The starting design is a nanobody modelled against a carrier domain-containing protein from Phyllobacterium. Every structure and outcome here is a computer prediction, and none was measured in a laboratory.

Target: MNRQQVREKIIEAYQEVISTSKSLAKVDLTDDTKLFESGLDSLGFAILFAKLHDDLGWDPFSLTEAPFEPETFGDFVAFYADNQP

Starting nanobody: QVQLQESGGGLVQAGGSLRLSCTVSGRTSDVFALGWFRQAAGKGREFVAAMDIVEGRTYHTDSVKGRFTISKDSAKNTMYLQMNSLKPEDTAVYYCAHLDRPFGNLRPPGNYNWGQGTQVTVSS

Predicted structure:
Amino acid sequence: MNRQQVREKIIEAYQEVISTSKSLAKVDLTDDTKLFESGLDSLGFAILFAKLHDDLGWDPFSLTEAPFEPETFGDFVAFYADNQP
Amino acid sequence: QVQLQESGGGLVQAGGSLRLSCTVSGRTSDVFALGWFRQAAGKGREFVAAMDIVEGRTYHTDSVKGRFTISKDSAKNTMYLQMNSLKPEDTAVYYCAHLDRPFGNLRPPGNYNWGQGTQVTVSS
């Protein structure tokens, strides 16, 4: 997948997850949006990761052991796009 | 590792109800969250509902809010999905899933588990 296709999949999954709880505040995701300010809590991130693994058929976390400490949504997209099978 | 076994699927008329069960075995003391996904024919698997086992927080996708309720019986290591007011578009294979807690660096611990699935068919 190209980076834009990966980005669209992540946004779709995020929008699905953020709508699942009244306590989660949706934000507009830009490349500069900090992930810990995205409105997701730990359960929300757990759902997001499971959804993305199923939607994509892969996840970058199983493909690399490198530390992954993204600050922004742009970092998150890059990590997925750069660690495909 | 945890093992997941779904049950409770079947054929039901629109407007009817079913209760799905997901029995969890293996290393259950470390389970952070469990969820339900479903897959209609020719589609990808979609999120339905999830529960944080420790804090009891629940999430439901918009299309099932008010109709489906996720719950648990900790004594039986069983999670339930009560499905009321069923519609033909709810027809799918329903999967129980183990949702690992992300680390502080957002890296998941890496062990997603899915059950074998249980078929729910809602006739009009």

Residues are numbered sequentially along each chain, without an antibody numbering scheme. The nanobody's CDR2 and adjacent framework lie against target Thr20, Asp41, Leu43 and Ile47. CDR1 meets the target helix around Ala46, while CDR3 reaches target Phe49, Phe61 and the loop beyond.

## Variant 1

In the binder, CDR2's Met51 and Asp52 graze target Leu43, CDR3's Asn105 brushes target Phe68 and Glu69, and Leu106 has no stable partner. Would you keep a variant with M51I, D52W, N105E and L106M, or drop it?

Drop it; predicted binding suffers greatly. No reliable pose emerges, so the contacts cannot tell us which mutation is responsible.

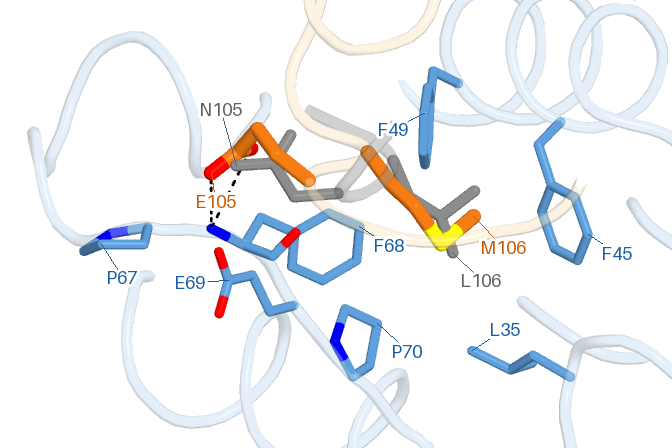
L106M and N105E near target Phe68 and Glu69, with old side chains gray, new ones orange and target residues blue. Dashes in these pictures mark polar contacts in a single prediction; only those that persist from model to model count as bonds in the text.

## Variant 2

CDR2's Arg57 forms a salt bridge with target Asp41. Which direction does binding move with R57L?

Nowhere; the prediction stays about flat, and Arg57 remains. Leucine only skims target Leu43, while binder Trp114 picks up target Asp54. The salt bridge appears dispensable.

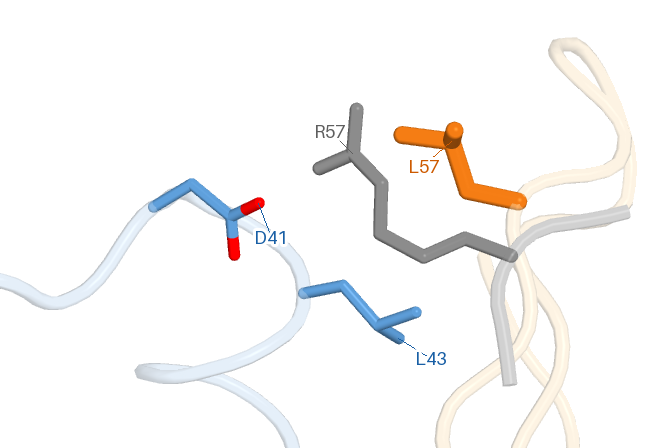
R57L beside target Asp41 and Leu43.

## Variant 3

In CDR3, Asp100 grazes target Ala46 and Leu106 has no lasting contact. Is binding worse or better with D100S and L106S?

Better, by prediction, making this the best design so far. Neither serine adds a contact, but binder Phe103 now meets target Phe68. The smaller side chains may let the loop settle differently.

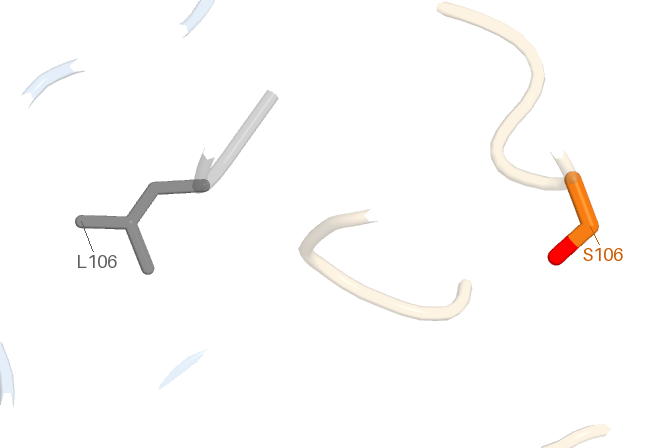
L106S, with the old binder overlaid on the new pose and no target residue close enough to draw.

## Variant 4

CDR3's Phe103 rests against target Phe36, Phe45 and Phe68. True or false: F103E would cost the binder some binding.

True; computed binding falls, and Phe103 stays. Glutamate holds none of those contacts, probably because a charge is poorly suited to an aromatic patch.

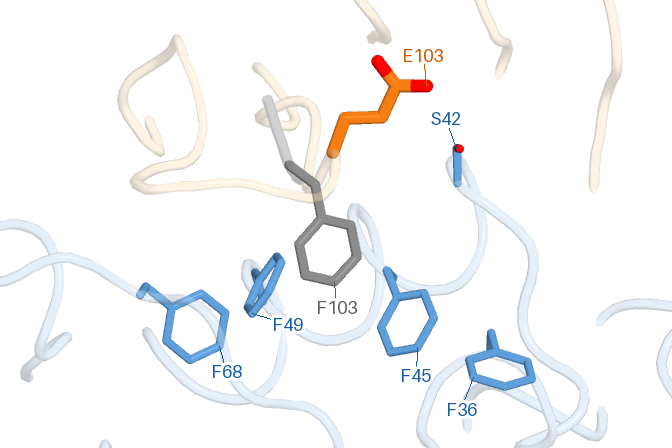
F103E near target Phe36, Phe45 and Phe68.

## Variant 5

CDR3's Tyr112 lies against target Phe49 and Ala50. Is it true that Y112W would leave binding unaffected?

No, predicted binding rises sharply, and this becomes the best design so far. Tryptophan covers target Leu43 and Ala46 and hydrogen-bonds to the Ala46 backbone. The pose shifts: binder Phe32 loses its hold, binder Ala33 and Ala50 reach target Leu43, and binder Thr58 gains a backbone hydrogen bond to target Ser21. The larger ring, with its NH donor, probably seats the nanobody better on this helix.

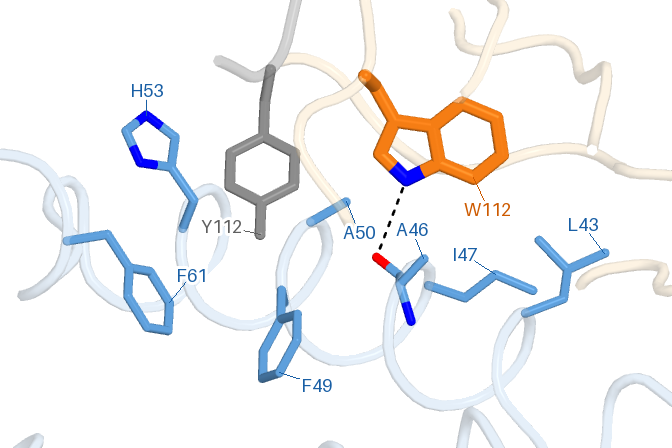
Y112W among target Leu43, Ala46, Phe49 and Ala50.

## Variant 6

CDR2's Tyr59 touches target Ser21, Leu24, Leu43 and Ile47 and hydrogen-bonds to target Asp41. Binder Asp52 grazes target Leu43, while CDR3's Ser106 brushes target Pro67 and Phe68, and Gly110 target Ala46 and Phe49. Would you keep or drop D52Y, Y59V, S106N and G110Y together?

Drop them; modelled binding suffers badly. Both new tyrosines find partners, including target Asp41 and Phe61, but Val59 retains only target Leu43. The pose shifts, breaking backbone hydrogen bonds to target Thr20 and Ser21. Losing Tyr59 is a plausible cause, though it is not isolated here.

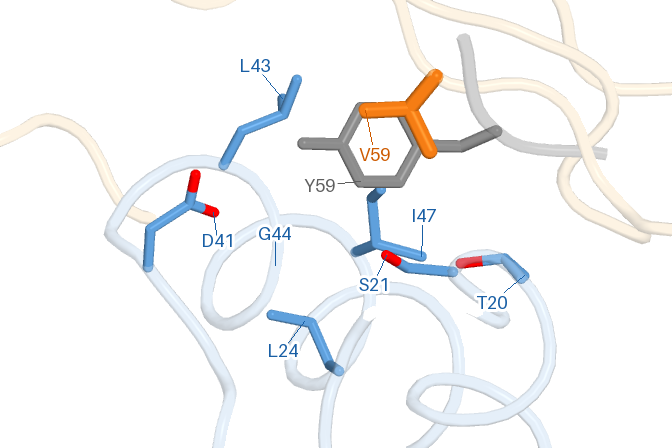
Y59V amid target Ser21, Leu24, Asp41, Leu43 and Ile47.

## Variant 7

CDR2's Ala50 sits against target Leu43, and CDR3's Gly110 skims target Ala46 and Phe49. Which direction does binding move with A50I and G110Y?

Steeply downward in the prediction, so both are discarded. The nanobody adopts a different pose, with Ile50 on target Ala46 and Ile47, and Tyr110 on target Phe61, Phe68 and Pro70. The earlier arrangement may lack room for one or both larger residues.

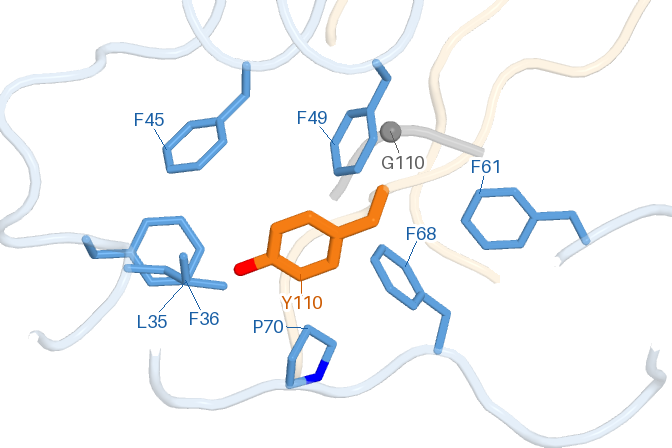
G110Y near target Phe61, Phe68 and Pro70, with the old binder overlaid on the new pose.

## Variant 8

CDR3's Leu99 touches target Ala46. Is binding worse or better with L99V?

Neither; it is predicted to be about unchanged, and the variant is set aside. The shorter valine loses that contact, while binder Phe32 regains target Ser42 and Leu43, perhaps compensating.

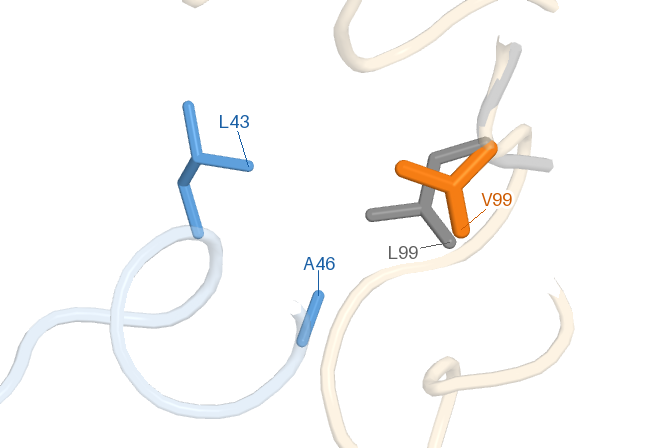
L99V near target Leu43 and Ala46.

## Variant 9

Binder Tyr59 spans target Ser21, Leu24, Leu43 and Ile47, with a hydrogen bond to Asp41. True or false: Y59T would cost some binding.

True; much of the predicted binding is lost, so Tyr59 stays. Threonine reaches only target Ile47, and the pose shifts, pulling binder Ala33 and Ala50 off target Leu43. Like valine, threonine seems too short to replace a ring that fills this space and places a hydroxyl by target Asp41.

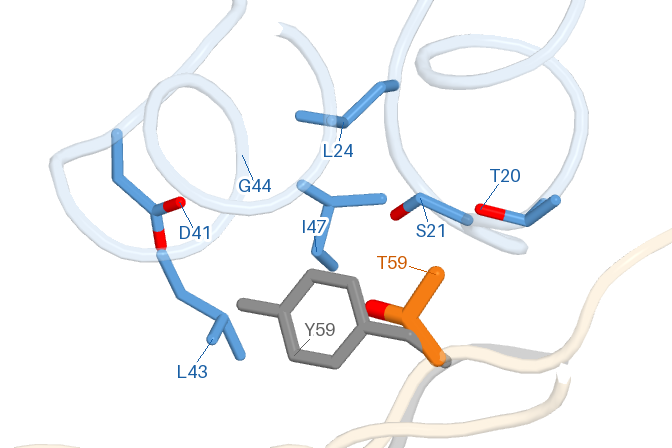
Y59T among target Leu24, Asp41, Leu43 and Ile47.

## Variant 10

In CDR3, Leu99 touches target Ala46, Gly104 has no stable partner, Ser106 brushes target Pro67 and Phe68, and Trp112 grips target Leu43 and Ala46. Is it true that L99I, G104L, S106L and W112Y would leave binding unaffected?

No, computed binding drops heavily, and none is kept. The model finds no dependable pose. Undoing the helpful tryptophan is a likely contributor, though the other mutations may matter too.

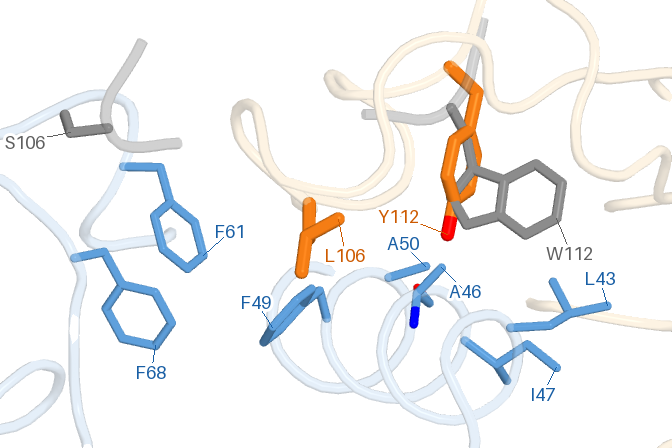
W112Y and S106L near target Leu43, Ala46 and Phe68, with the variant overlaid on the earlier pose.

## Variant 11

CDR3's Pro108 nestles against target Phe49, Phe61 and Phe68. Would you keep P108S or drop it?

Either way; predicted binding hardly shifts, and proline stays. Serine makes no lasting contact, and binder Arg45 loses its backbone hydrogen bond to target Asp54. The contacts do not explain why this is tolerated.

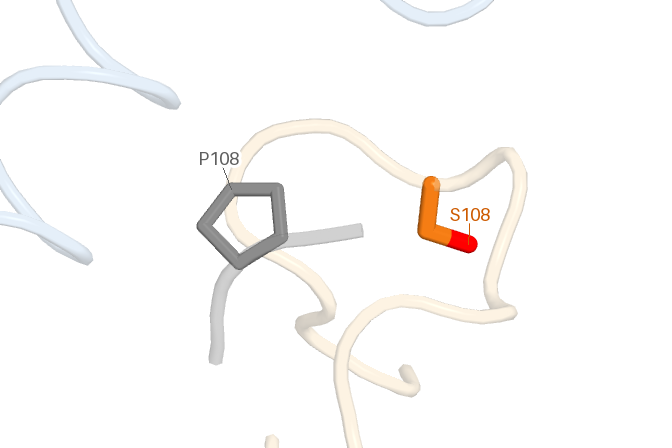
P108S, with the old binder overlaid on the new pose and no target residue within drawing range.

## Variant 12

Binder Ala50 contacts target Leu43, and CDR3's Pro109 grazes target Ala46 and Phe49. Which direction does binding move with A50P and P109G?

Far downward, the model predicts, and both are dropped. No trustworthy pose remains. Proline could distort the strand at position 50, and glycine could loosen CDR3, but their effects cannot be separated.

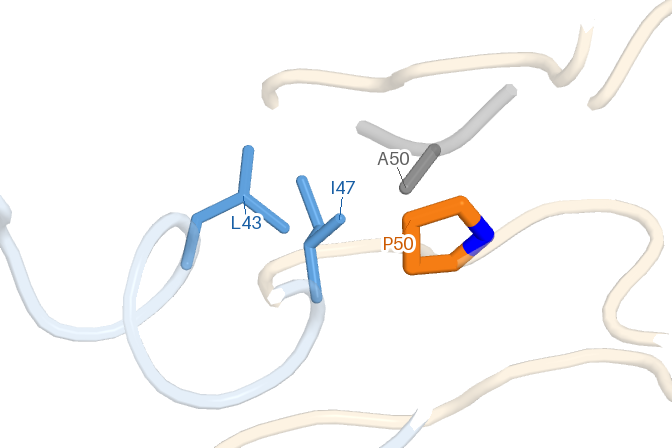
A50P beside target Leu43 and Ile47.

## Variant 13

CDR2's Asp52 skims target Leu43, and CDR3's Leu99 touches target Ala46. Binder Ser100 and Phe103 have no stable partners in the current pose. Is binding worse or better with D52I, L99V, S100D and F103L?

Better in the prediction, and all four enter the best design so far. Ile52 presses against target Leu43, Leu103 grazes target Ser42, and Val99 and Asp100 make no lasting contact. Binder Arg107 adds contacts with target Thr64 and Glu65. Replacing a charge with a hydrophobic group beside Leu43 plausibly helps, although the gain belongs to the set.

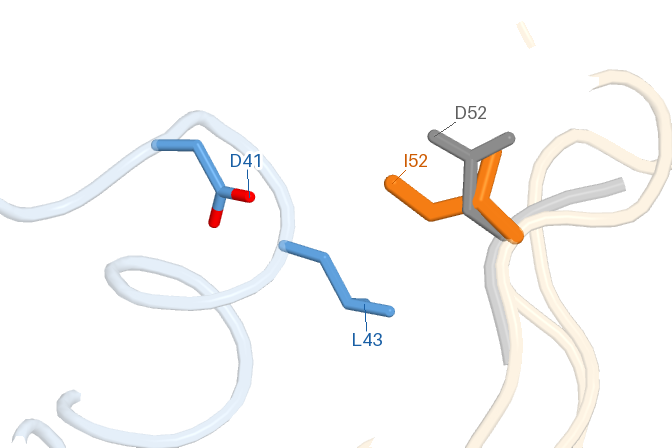
D52I beside target Asp41 and Leu43.

## Variant 14

Binder Ile52 leans on target Leu43. True or false: I52Q would cost some binding.

True; modelled binding declines, so isoleucine stays. Glutamine still touches target Leu43 and even hydrogen-bonds to target Asp41. That bond apparently does not make up for losing a branched, nonpolar side chain.

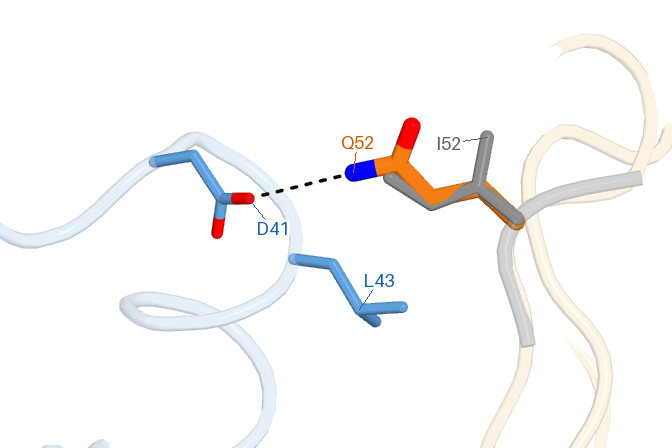
I52Q next to target Asp41 and Leu43.

## Variant 15

CDR3's Arg107 hydrogen-bonds to the backbone of target Phe61, Thr64 and Ala66, and lies along Phe61 and Glu65. Is it true that R107S would leave binding unaffected?

No, predicted binding plunges, and arginine is retained. Serine loses all these contacts, and binder Pro108 leaves target Phe49. Arginine's reach and multiple donors probably fasten CDR3 to this stretch of backbone.

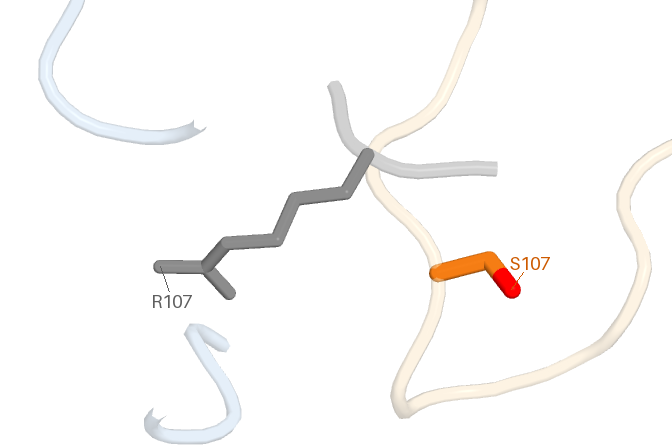
R107S, with the old binder overlaid on the new pose and no target residue near enough to show.

## Variant 16

CDR1's Phe32 brushes target Ser42 and Leu43, and binder Ile52 rests on Leu43. In CDR3, Gly110 grazes target Ala46, while Trp112 holds Leu43 and Ala46. Would you keep or drop F32M, I52D, G110S and W112Y together?

Drop them; computed binding suffers severely, with no credible pose. Removing two hydrophobic partners of target Leu43 may explain it, but no mutation is isolated.

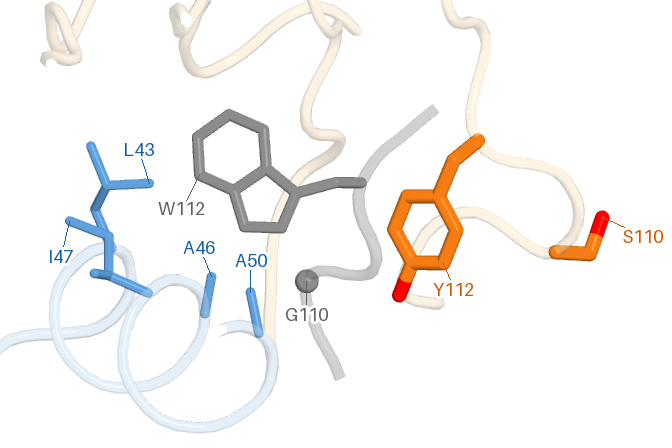
W112Y and G110S near target Leu43 and Ala46, with the variant overlaid on the earlier pose.

## What the predictions favor

The best design overall is variant 13, carrying D52I, L99V, F103L, L106S and Y112W relative to the start. Its interface is confidently modelled, and its predicted binding is far better than the starting design's.

Final nanobody: QVQLQESGGGLVQAGGSLRLSCTVSGRTSDVFALGWFRQAAGKGREFVAAMIIVEGRTYHTDSVKGRFTISKDSAKNTMYLQMNSLKPEDTAVYYCAHVDRPLGNSRPPGNWNWGQGTQVTVSS

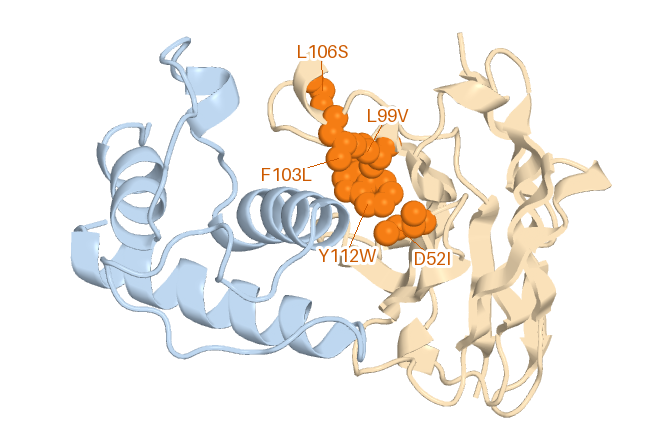
The final complex, with the target pale blue, the binder pale orange and side chains that differ from the start as orange spheres.

The predictions favor hydrophobic cover around target Leu43. Tryptophan at binder position 112 supplies it while hydrogen-bonding to the target's Ala46 backbone, and isoleucine at 52 does better than glutamine. Binder position 59 favors tyrosine, reaching target Leu24, Asp41 and Ile47, and position 107 favors arginine, bonding to the backbone of target Phe61, Thr64 and Ala66. Binder positions 57, 99 and 108 each tolerate the single substitution tried.

The predictions argue against shortening binder Tyr59 or Arg107, or placing a charge against the target's phenylalanine patch. Replacing binder Ala50 or Gly110 also looks risky, though those mutations appear only in combinations.